Target, coenzyme PQQ synthesis protein D (PqqD) from bacteria: MNIMVKDKIDKSIVTKRKFRLKHGLITERIEGSLTVFNGENSEIITFNRTAEEIFRKIKSGWTVIQIARYLCRKYKASEEIMVEDIRELIRPLIDKKILL

Starting design, a minibinder of 87 residues: SSFFGGGSSVNGVLFIPLDARAVAALAERLIERFPEPERRRATEESSRKLKEAARLTASKDPAARARGRKLMREVIESLERRLRELQ

Structure prediction before any mutation:
Amino acid sequence: MNIMVKDKIDKSIVTKRKFRLKHGLITERIEGSLTVFNGENSEIITFNRTAEEIFRKIKSGWTVIQIARYLCRKYKASEEIMVEDIRELIRPLIDKKILL
Amino acid sequence: SSFFGGGSSVNGVLFIPLDARAVAALAERLIERFPEPERRRATEESSRKLKEAARLTASKDPAARARGRKLMREVIESLERRLRELQ
Repeated sequence: MNIMVKDKIDKSIVTKRKFRLKHGLITERIEGSLTVFNGENSEIITFNRTAEEIFRKIKSGWTVIQIARYLCRKYKASEEIMVEDIRELIRPLIDKKILL
Repeated sequence: SSFFGGGSSVNGVLFIPLDARAVAALAERLIERFPEPERRRATEESSRKLKEAARLTASKDPAARARGRKLMREVIESLERRLRELQ
């Protein structure tokens, strides 16, 4: 398979996908940051305000493309760049099975 | 370039290995949801265990550090489980 074609297909699938949140996560705000405890992986995940906004919209059923379009209007940014930035932000969450 | 600055996809999300101070802050937030009669005991018990976990995670011995992280996990999971029972 051509690596460039596979990568483009993978990006398209993630961009339009609705994610679910792994069960058993414990979420609290600590010192102004959204903090998530993932007991299975023995780690703590912290989000800055912008990352928190994106994470909460994903939890509410927004797709990456919907979030990107919203943020592009709000901050007058390129949609393509915003989509890639959101994908890269959530990629480790997907890899660690925090977003399903 | 990246909207989140710095050009890194992980710029807004930080993954931190379990640390006794961060776990203590989380434990405190969970205990705040306990009924008043339960808070003192839960605080004393979690504080004792997290002091031991902090000692273990400061060790140069990898096995001791692993035990400390397991103890931190057990503290949080026990508090969450107890909170569910009290509701």

The site centres on a target strand, S42 to F47, against which the binder lays its own strand through backbone hydrogen bonds. On one side, binder F3, F4, V13 and F15 reach toward the target's helices. On the other, binder helices 1 and 3 cover target I26, E28, I30 and F37.

Every structure and every effect on binding described here is computed by a model, not measured. Substitutions are always in the binder, and each mutant is compared with the working design, the best one up to that point.

## Mutant 1

What do P17->S and L18->V do to the starting design?

Result: The mutant ranks worse. Binder P17 only grazes target S42, but L18, in the loop after the strand, rests against target F37, S42, E43 and I44. The model cannot place the mutant reliably. Losing proline's rigidity or adding a branched valine may disturb the turn.

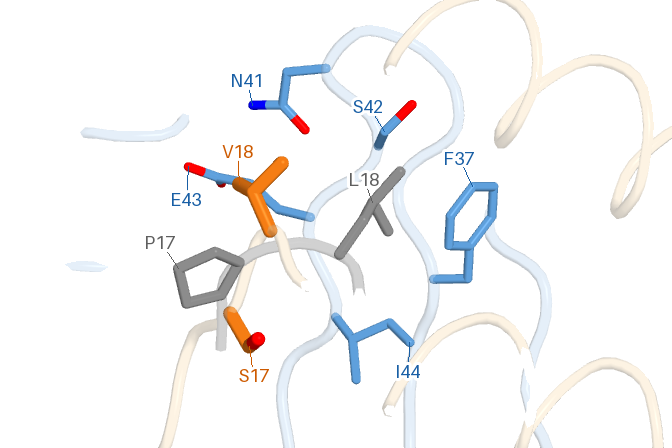
L18->V and P17->S near target F37 and S42 to I44, with old side chains gray, new ones orange and target residues blue. Dashes in these pictures mark polar contacts in a single prediction; the text counts only contacts that most of the models share.

## Mutant 2

How do S9->A and V13->K fare?

Result: The calculation disfavors them, and gives no dependable pose. Binder S9 has no lasting contact, whereas V13 sits against target F47 and L89. A charge on that hydrophobic patch is the likelier cause.

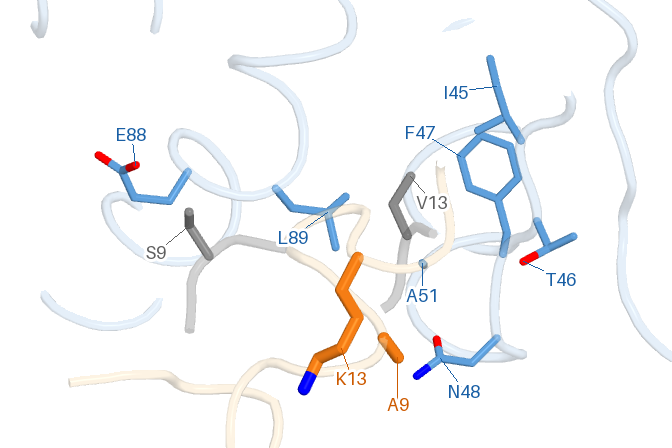
V13->K and S9->A overlaid on the earlier pose, near target F47 and L89.

## Mutant 3

What follows from I16->K in the strand and V23->M in helix 1?

Result: Predicted affinity rises, and both join the working design. Binder K16 keeps the backbone hydrogen bond to target I44 and also lies against that residue. V23 hardly reaches I44, but the longer methionine meets both it and target F37. Either new contact could supply the gain.

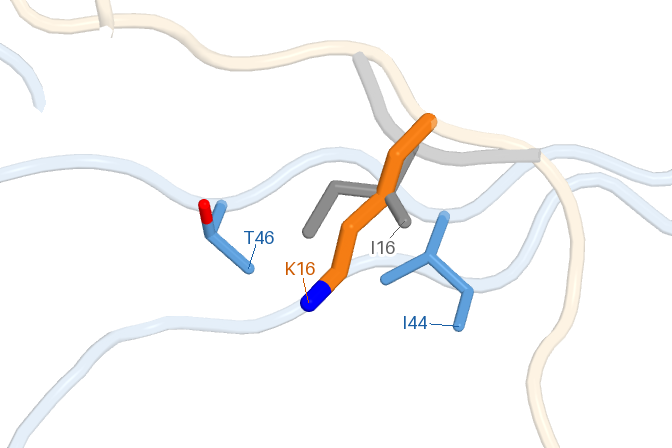
I16->K beside target I44 and T46.

## Mutant 4

Where do L14->M and A22->W leave the design?

Result: It ranks about the same, and neither is kept. Binder M14 retains the backbone bond to target T46. In helix 1, A22 just brushes target I30 and I44, while tryptophan covers these along with T35 and T46. However, binder K16 no longer rests on I44, so the mutant may simply trade one contact for another.

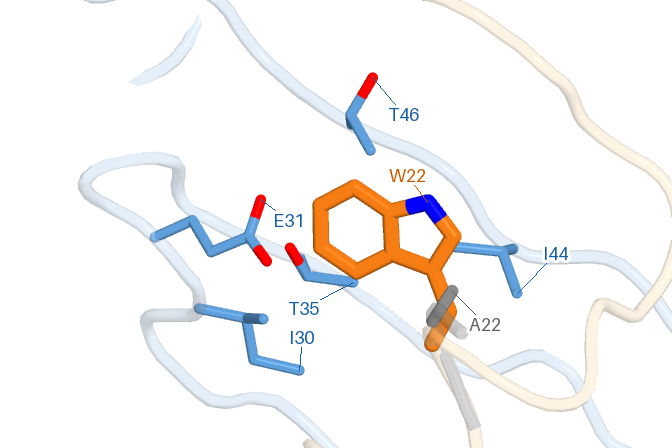
A22->W among target I30, T35, I44 and T46.

## Mutant 5

What is the effect of L14->S with D19->G?

Result: By the model, this mutant is less likely to bind, and its position is uncertain. Binder L14 bonds to target T46 through its backbone, which serine could also do, and D19 only skims target I44. These contacts do not explain the loss, though glycine might loosen the loop.

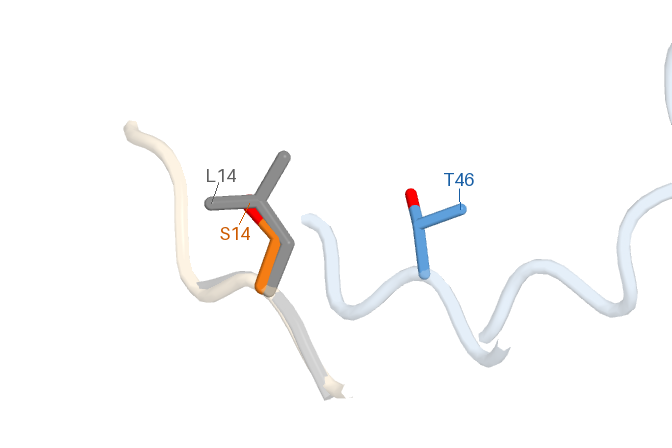
L14->S next to target T46.

## Mutant 6

How does the model judge S2->D and L18->W?

Result: The pair is computed to be unfavorable. Binder W18 keeps leucine's contacts, extends to target G39 and forms a backbone bond with target S42. Meanwhile, position 2 loses its light touch on target D85, binder F3 loses its hydrogen bond to D85's region of contact, and binder R73 leaves target F37. Repulsion between D2 and D85, or crowding by tryptophan, may outweigh the additions.

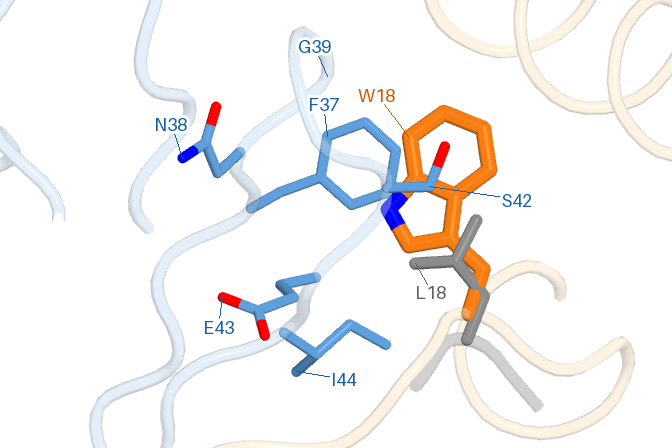
L18->W near target F37, G39 and S42 to I44.

## Mutant 7

What happens with P17->A and D19->I?

Result: Predicted affinity falls sharply, with no reliable pose. Binder P17 makes only glancing contact with target S42 and I44, and D19 with I44. Such small contacts cannot readily explain the fall, so these residues may instead shape the turn from strand to helix.

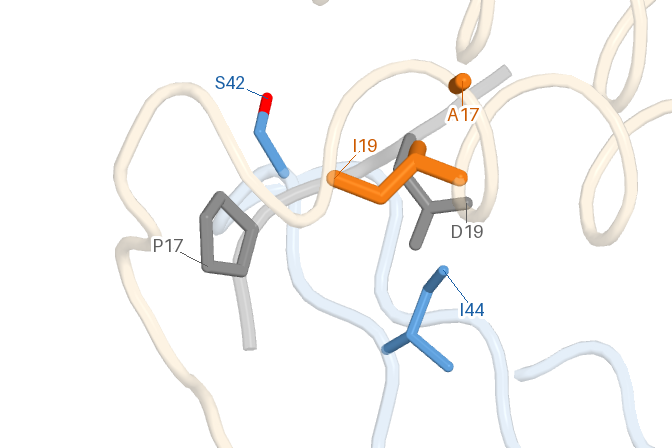
D19->I and P17->A overlaid on the earlier pose, near target S42 and I44.

## Mutant 8

How do L14->E and A25->K compare with the working design?

Result: The calculation favors the pair, and both are carried forward. Binder E14 makes the same backbone bond to target T46 as leucine. In helix 1, K25 keeps alanine's contact with target I30 and reaches on to form a salt bridge with target E31. That charge pairing is a plausible source of the gain, although it is not tested alone.

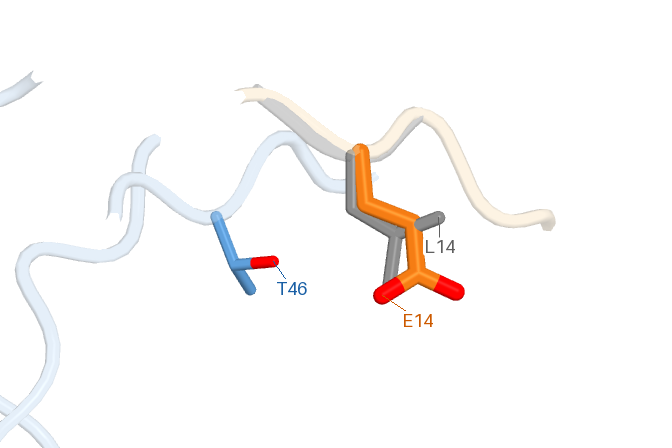
L14->E next to target T46.

## Mutant 9

What comes of L30->N in helix 1 and R73->Q in helix 3?

Result: The mutant ranks far worse and cannot be docked with confidence. In the working design, binder L30 leans on target E28, and R73 lies across target F37 and G39. Asparagine is more polar than leucine and glutamine is shorter than arginine, so either could weaken the helices' hold.

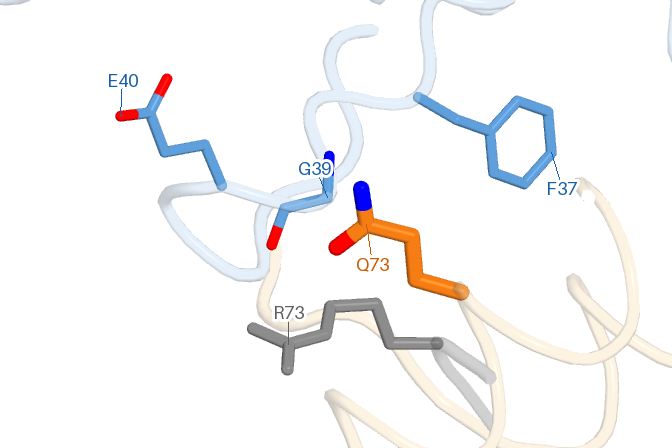
R73->Q near target F37, G39 and E40.

## Mutant 10

What do E14->R and L26->H change?

Result: Binding becomes much less likely by the model, which settles on no clear pose. Binder E14 supplies the backbone bond to target T46, while L26 nestles among target E28, I30 and F37. A polar histidine probably suits this largely hydrophobic spot poorly, though the charge reversal at 14 may contribute.

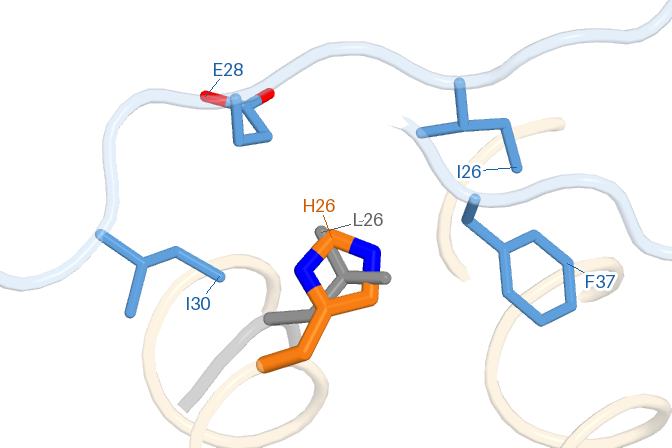
L26->H overlaid on the earlier pose, among target I26, E28, I30 and F37.

## Mutant 11

How does the design respond to K16->E and E80->K?

Result: The swap is strongly disfavored by the calculation, leaving the pose in doubt. Binder K16 has the backbone bond to target I44, and E80 in helix 3 touches target I26. Neither forms a salt bridge with the target, so the contacts offer no clear reason. The binder's many nearby charges may matter.

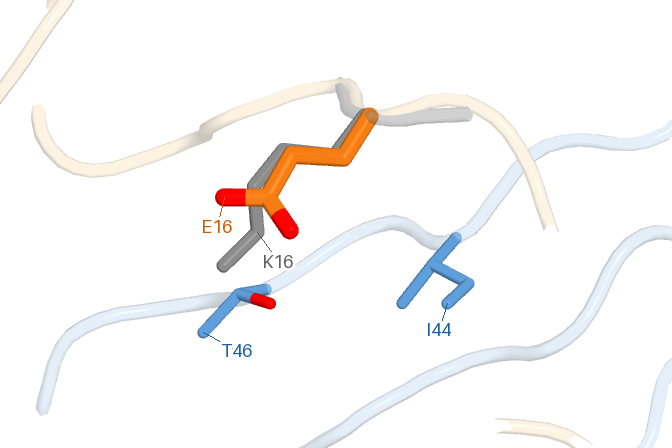
K16->E beside target I44 and T46.

## Mutant 12

What about K60->G together with E80->D?

Result: This mutant ranks better and becomes the working design. Binder position 60, in a loop, has no stable target contact with either residue. D80 touches target I26 as glutamate does, keeping the negative charge on a shorter side chain. The contacts leave the gain unexplained.

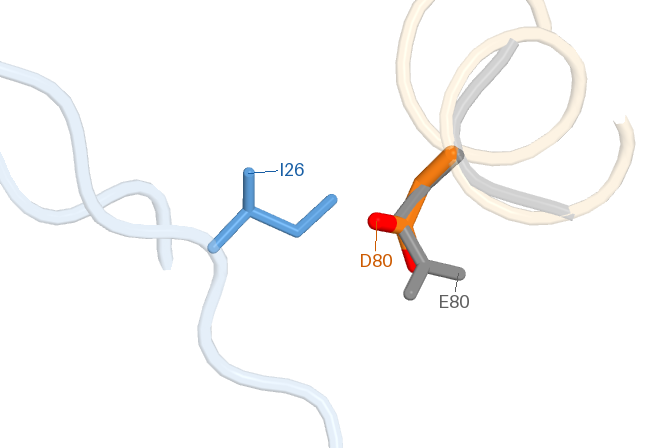
E80->D next to target I26.

## Mutant 13

What is the outcome of D19->I with E77->N?

Result: The pair is computed to be highly unfavorable. Binder position 19 has no lasting target contact before or after. In helix 3, E77 grazes target F37 and G39, and asparagine grazes only F37. Binder L30 also loses its contact with target E28. The damage may be indirect, with the lost acidic groups altering how the helices sit.

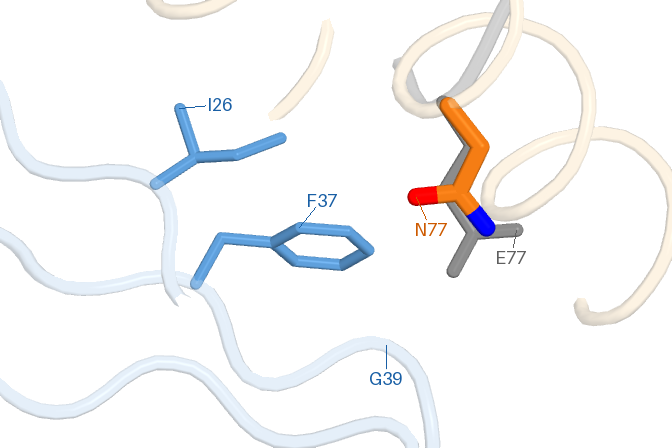
E77->N near target I26, F37 and G39.

## Mutant 14

What does L18->K do on its own?

Result: Predicted affinity goes up, and the substitution is kept. Lysine gives up leucine's packing against target F37 and S42 to I44, and makes a backbone bond to S42. Binder F15 now reaches target E43, A22 reaches I44 and M23 reaches S42, while binder K25 stops packing against target I30 and E31.

The binder appears to settle closer along the target strand. W18 makes the same backbone bond in a disfavored pair, so that bond is no guarantee. Lysine's flexibility may let its neighbours move in.

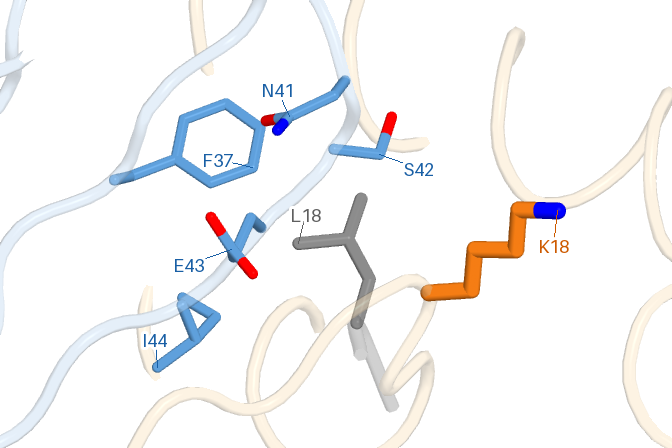
L18->K near target F37 and S42 to I44.

## Mutant 15

How do F4->Y and D19->R turn out?

Result: The mutant ranks much worse, with no trustworthy pose. Binder F4 sits among target T50, I54, M82, D85 and I86, a mostly hydrophobic pocket that may have no place for a hydroxyl. D19 only brushes target S42, but every mutant that replaces it is disfavored, so either substitution could be responsible.

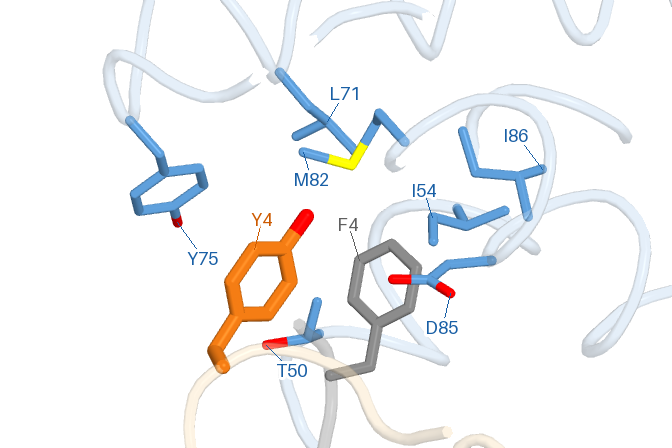
F4->Y overlaid on the earlier pose, near target T50, I54, M82, D85 and I86.

## Mutant 16

What do F15->N and R33->Y bring?

Result: Predicted affinity drops steeply, and the placement is again unreliable. Binder F15 spans target E43, I45, P92, L93 and K96, a surface too broad for a small, polar asparagine. Binder R33 forms a salt bridge with target E28, which tyrosine cannot replace. Both losses probably count.

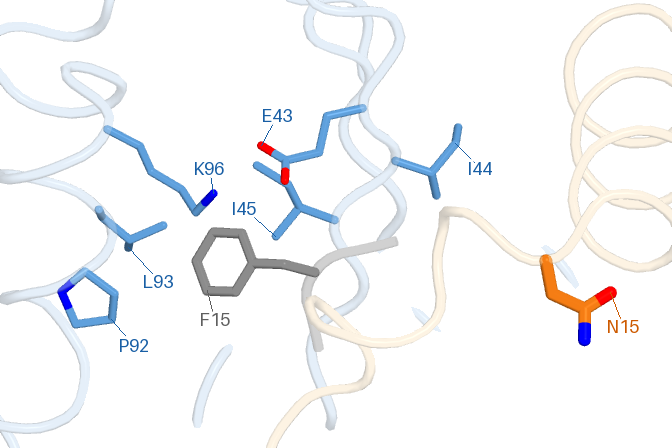
F15->N overlaid on the earlier pose, near target E43, I45, P92, L93 and K96.

## The final design

The best design is mutant 14, which carries L14->E, I16->K, L18->K, V23->M, A25->K, K60->G and E80->D. It ranks far better than the starting design, and its predicted interface is confident.

Final sequence: SSFFGGGSSVNGVEFKPKDARAMAKLAERLIERFPEPERRRATEESSRKLKEAARLTASGDPAARARGRKLMREVIESLDRRLRELQ

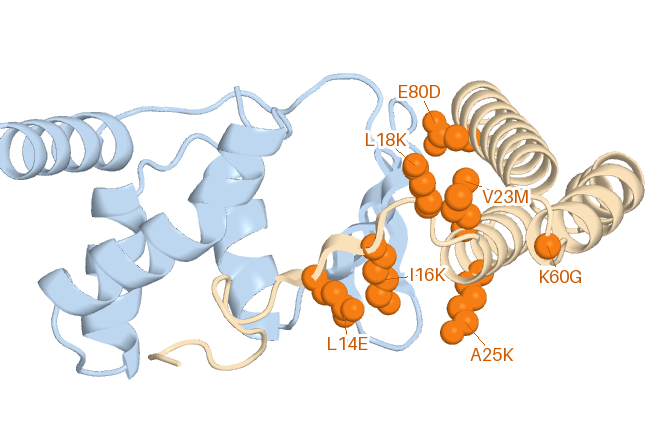
The whole final complex, with the target pale blue, the binder pale orange and side chains that differ from the start as orange spheres.

## What the target wants

The predictions favor a binder whose backbone pairs with the target strand, with binder G12, E14, K16 and K18 bonding to target N48, T46, I44 and S42. Glutamate at 14 and lysine at 16 and 18 suit this edge. Only the lysine at 18 is tested alone, so the other preferences are inferred from pairs.

Toward the target's helices, the favored side chains are hydrophobic: phenylalanine at binder 3, 4 and 15, and valine at 13. On the other side, binder M23, L26, L30, R73 and I76 cover the patch formed by target I26, I30, F37 and I44. Binder R29 and R33 supply positive charge for target E28, and an acidic residue is favored at binder 80.

The predictions argue against polar replacements at binder 4, 13, 15, 26 and 30, reversing the final charges at 14, 16 and 80, and replacing P17 or D19 despite their slight contacts. Extra bulk is no sure gain either, since tryptophan at 18 or 22 touches more of the target without its mutant ranking better.